The binder, a 64-residue minibinder, covered a surface of the ATP-dependent Clp protease proteolytic subunit where acidic side chains and exposed backbone groups lie beside small hydrophobic patches.

Target sequence: MQYFLDRKSRIIWIDKDIDSDLFNEIRQIIQYNKEDEENKIPVEERKAIKIYLHSYGRTLDSCFALLDIMKISKCPIYTYNLRACMSAAALIYINGHKRFAMPKSTVLLHSGSGGSSGSFDAVVAQTENYKRLMEMLKENILEHSTIDKAYLTKQMKKEWYIYIDQQIQYGLTDVVIDDITQLVG

Starting binder: MTKEELEPKGLIQMGKRLRKQMKGGGSSKFWAQFLFKELVEEIKKEAKKNPKVYLPVLEEVLKL

Binder helix 1 ran from target D178 past I168 and D174 to residues 142–146, while helix 2 lay against target residues 71–76, V43, E44, H97 and K98. All structures and outcomes here were computed, and none was measured. Each candidate carried binder mutations made on the parent, the best design up to that point.

## Candidate 1: F30L/W31I

In helix 2, F30 and W31 both rested on target V43 and E44. W31 also touched P76 and H97 and hydrogen-bonded to the K74 backbone. Predicted binding improved, and the candidate became the parent.

L30 made no lasting contact, I31 sat against target K74, P76 and H97, and binder F34 reached E44. A compact aliphatic side chain may suit this patch, though neither mutation was tested alone.

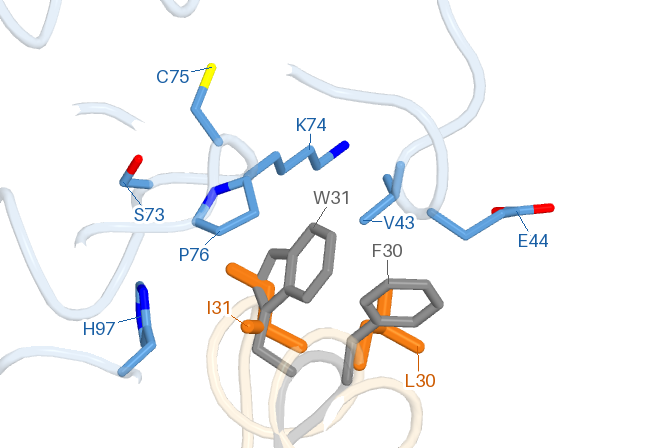
F30L/W31I near target V43, E44, K74, P76 and H97, with old side chains gray, new ones orange and target residues blue. Dashes in these pictures mark polar contacts in a single prediction; the discussion ignores those that don't recur across predictions.

## Candidate 2: Q13H/M14R/Q21S

Along helix 1, Q13 hydrogen-bonded to target T146 and the Q169 backbone, M14 lay against K98 and D174, and Q21 grazed E143 and H144. The candidate ranked far worse.

The binder shifted, losing its contacts from K3 and L6. H13 touched T146 without hydrogen bonds, S21 had no stable partner, and R14 sat near target K98, which probably repelled it.

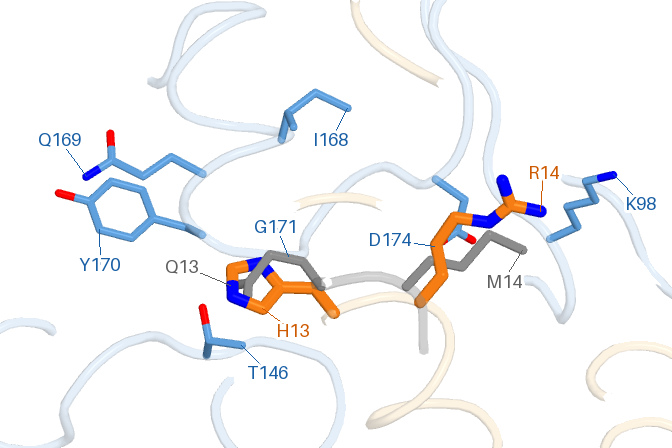
Q13H/M14R beside target K98, T146, Q169 and D174.

## Candidate 3: K3Y/R17A

K3 formed a salt bridge with target D178. R17 formed one with D174, bonded to the H97 backbone and touched R99 and H144. Predicted affinity fell sharply.

The binder could not be placed reliably, plausibly because neither tyrosine nor alanine offers a positive charge to those aspartates.

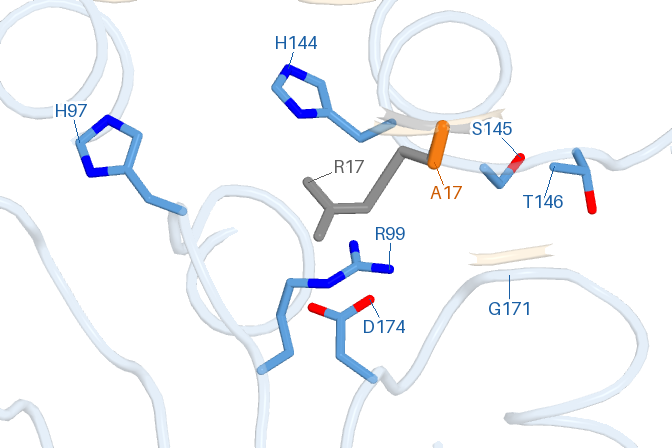
R17A laid onto the parent's pose, near target H97, R99, H144 and D174.

## Candidate 4: G10A/G15A

Within helix 1, G10 only brushed target I168, and G15 had no regular target contact. This pair came out ahead in the prediction and was carried forward.

A10 settled against I168 and binder K16 regained a contact with T146, while A15 stayed off the target. Alanine favors helices more than glycine does, so both a steadier helix and closer packing may have helped.

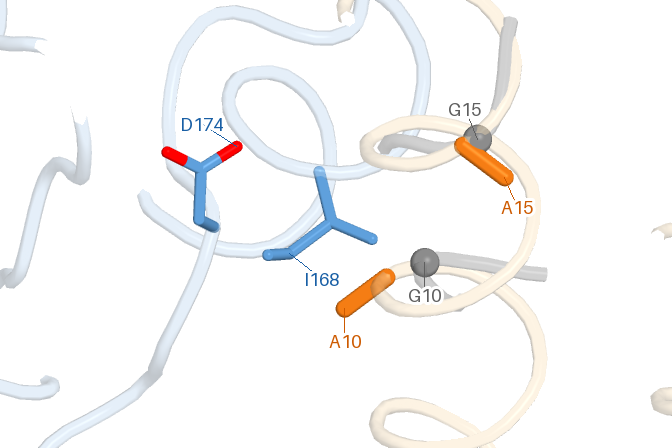
G10A/G15A with target I168 and D174.

## Candidate 5: K3S/K9P

K3 paired with target D178, while K9 lightly touched I168. The candidate was expected to be a weaker binder.

S3 lost hold of D178, and binder L6 left I168, which P9 still skimmed. The missing charge could explain this, as could proline's disruption of helical hydrogen bonding.

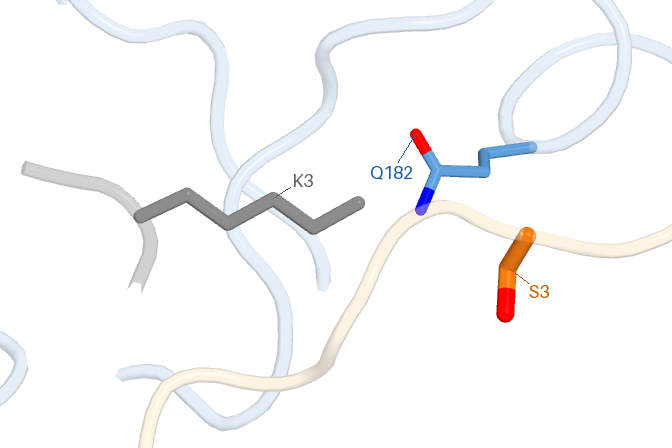
K3S near target Q182, with the parent laid onto the new pose.

## Candidate 6: Q21N/I31N

Q21 sat at the edge of target E143 and H144, and I31 nestled against K74, P76 and H97. Predicted binding was greatly reduced.

No dependable pose emerged. Polar asparagine may be a poor match for the patch that isoleucine covered, although the shortening at position 21 could also have mattered.

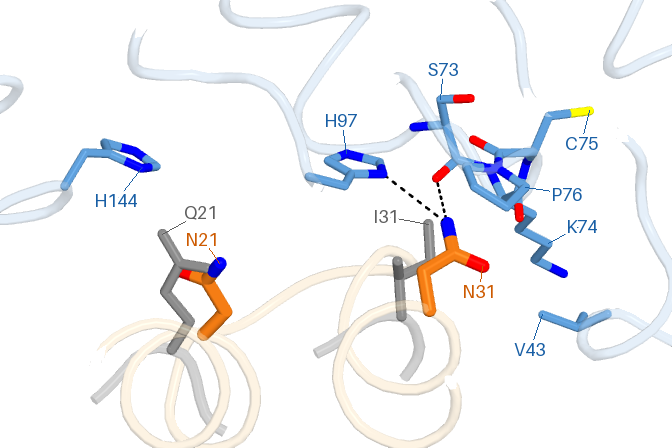
Q21N/I31N with target K74, P76, H97 and H144.

## Candidate 7: K20R/S28A

K20 hydrogen-bonded to the target backbone at L142 and S145 and touched E143. In helix 2, S28 bonded to the K71 backbone. The candidate came out far behind in the prediction.

Its placement was too uncertain to assign contacts. Alanine lacks serine's hydroxyl, and arginine's broad tip may not fit where lysine's amine did.

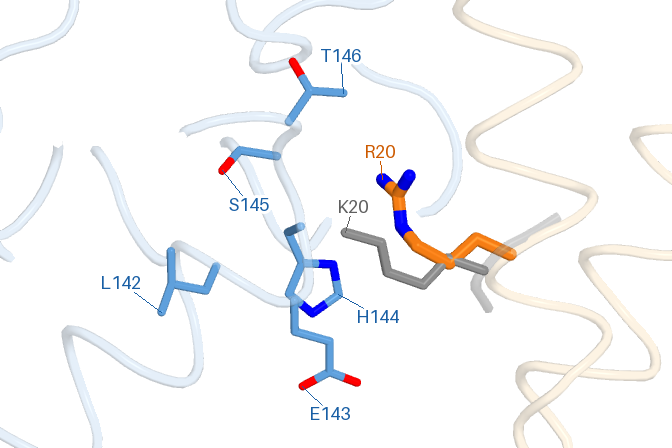
K20R beside target L142, E143 and S145.

## Candidate 8: P8V/M22Q/V40I

P8 and M22 in helix 1 and V40 in helix 2 had no persistent contact with the target. Predicted affinity rose, making this the new parent.

The replacements also stayed off the target. Binder K9 gained contacts with I168 and Q169, while I31 lost P76. These shifts offer no clear explanation, but removing a proline may have regularized helix 1.

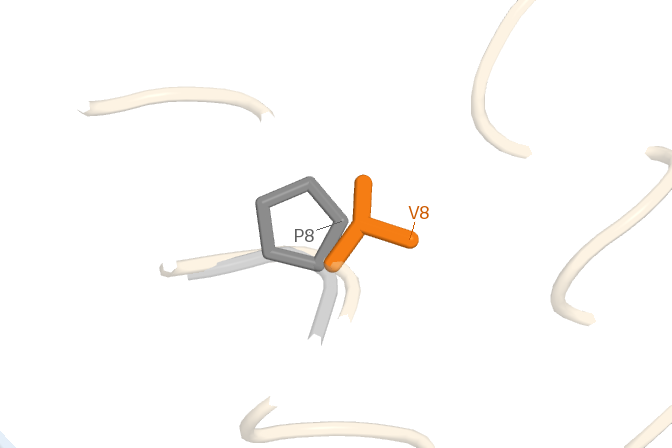
P8V, with no target residue near enough to draw.

## Candidate 9: L6Y/Q13H

L6 leaned on target D165 and I168, and Q13 bonded to T146 and the Q169 backbone. The result ranked worse than the parent.

Y6 added a hydrogen bond to D165, but H13 merely touched T146, Q169 and G171, and binder K20 and Q21 lost their bonds to S145 and E143. The losses probably outweighed the gain.

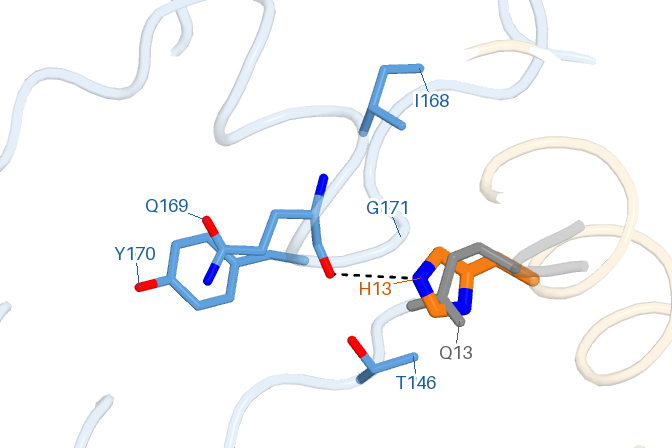
Q13H among target T146, Q169 and G171.

## Candidate 10: Q13K/S28A

Q13 bridged target T146 and Q169, while S28 held the K71 backbone. A much weaker binder was predicted.

K13 kept the Q169 backbone bond but lost T146, and A28 hardly reached K71. Binder S27 picked up backbone bonds to K71 and S73, apparently too little to compensate.

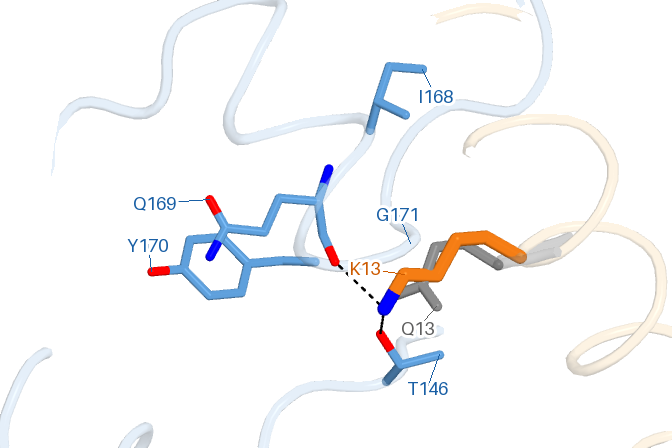
Q13K next to target T146 and Q169.

## Candidate 11: K3L/Q21W

At opposite ends of helix 1, K3 paired with target D178 and Q21 now bonded to the E143 backbone. Predicted affinity dropped steeply.

L3 lay against V176 and D178, W21 lay against H144, and binder Q13 came away from T146. Nonpolar packing seemed a poor substitute for the lost polar interactions.

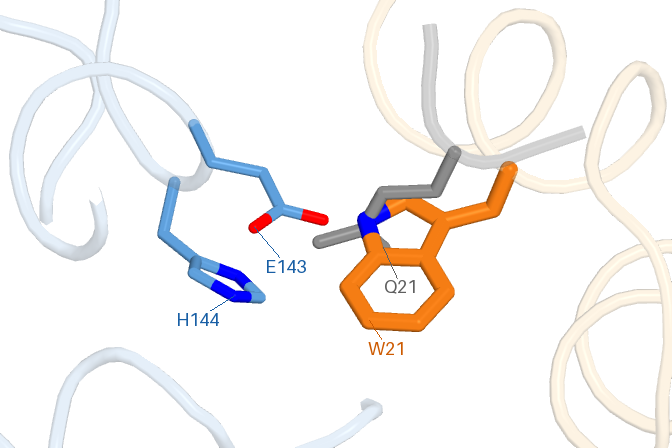
Q21W beside target E143 and H144.

## Candidate 12: L11P/Q21S

L11 had no stable target partner, whereas Q21 reached the E143 backbone. This candidate came out behind in the prediction.

Neither new residue engaged the target. Serine was probably too short for the E143 bond, and proline may have strained the middle of helix 1.

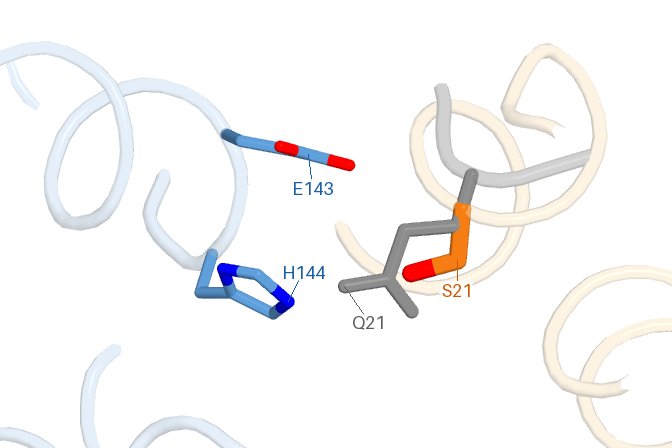
Q21S with target E143 and H144.

## Candidate 13: L6I/K9W

L6 contacted target D165 and I168, and K9 lay along I168 and Q169. The pair ranked much worse.

W9 hydrogen-bonded to the I168 and Q169 backbones, but binder Q13 lost Q169, and I6 and M1 no longer reached D165. The bulky indole may have displaced Q13 from its partner.

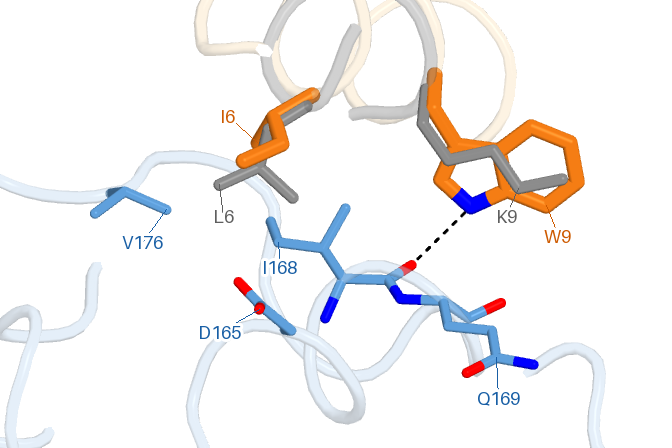
L6I/K9W near target D165, I168 and Q169.

## Candidate 14: Q13E/K20Y

Q13 bonded to target T146 and the Q169 backbone, and K20 to the L142 and S145 backbones. Predicted binding was strongly reduced.

E13 retained only the T146 bond, and Y20 simply rested on E143. Backbone carbonyls need well-placed hydrogen-bond donors, which glutamate lacks and tyrosine probably could not supply here.

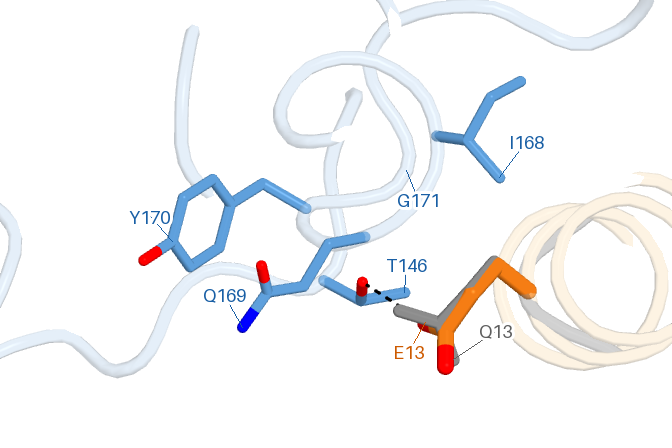
Q13E near target T146 and Q169.

## Candidate 15: M14Y/I31P

M14 touched target K98 and D174, and I31 touched K74 and H97. The candidate was expected to bind far more weakly.

Both replacements kept those partners and P31 added P76, yet binder Q13 lost its bonds to T146 and Q169. Tyrosine's bulk next to Q13, or a proline distorting helix 2, may have been responsible.

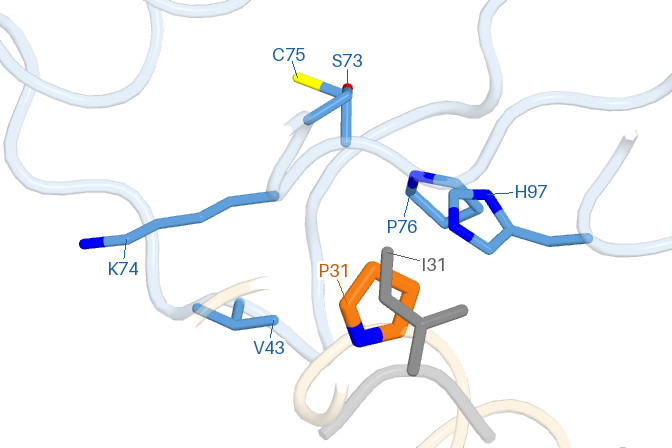
I31P against target K74, P76 and H97.

## Candidate 16: Q13R/M14A/K16V

Q13 linked target T146 and Q169, M14 covered K98 and D174, and K16 rested on T146. Predicted affinity fell.

R13 kept the Q169 backbone bond but touched T146 without bonding to it. A14 lost K98, and V16 scarcely met T146. The missing hydrogen bond and thinner packing may both have contributed.

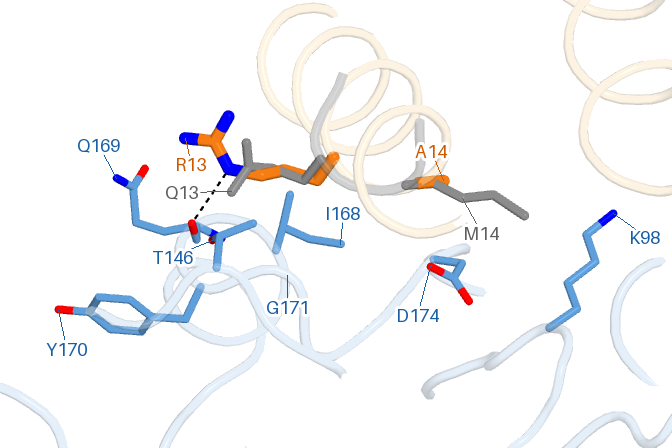
Q13R/M14A among target K98, T146, Q169 and D174.

## The best design and what the target favored

Candidate 8 was the best overall. It combined P8V/G10A/G15A/M22Q/F30L/W31I/V40I and ranked far better than the start, with a confidently predicted interface.

Final binder: MTKEELEVKALIQMAKRLRKQQKGGGSSKLIAQFLFKELIEEIKKEAKKNPKVYLPVLEEVLKL

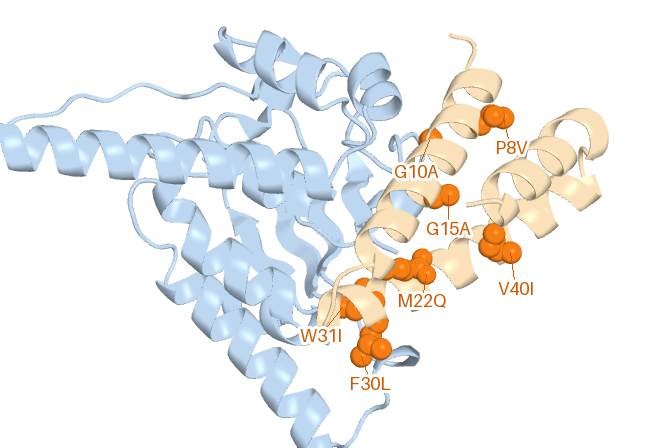
The whole final complex, with the target pale blue, the binder pale orange and side chains that differ from the start as orange spheres.

Because mutations came in groups, the preferences at single positions are inferences. On helix 1, the predictions favored positive charges at K3 and R17, facing target D178 and D174. They also favored hydrogen-bond donors of suitable reach: Q13 for target T146 and Q169, K20 for the L142 and S145 backbones, and Q21 for the E143 backbone. Binder L6, K9 and A10 supplied aliphatic packing around target I168, and uncharged M14 lay beside K98. On helix 2, the preferred design had serines at 27 and 28 bonding to the target's I72 and K71 backbones, compact hydrophobic I31 and L35 against H97, and F34 against E44.

The predictions favored replacing helical glycine and proline, even away from the interface. They disfavored candidates that introduced proline into a helix, placed a positive charge at position 14, made position 31 polar, or gained bulky contacts at the expense of existing salt bridges and hydrogen bonds.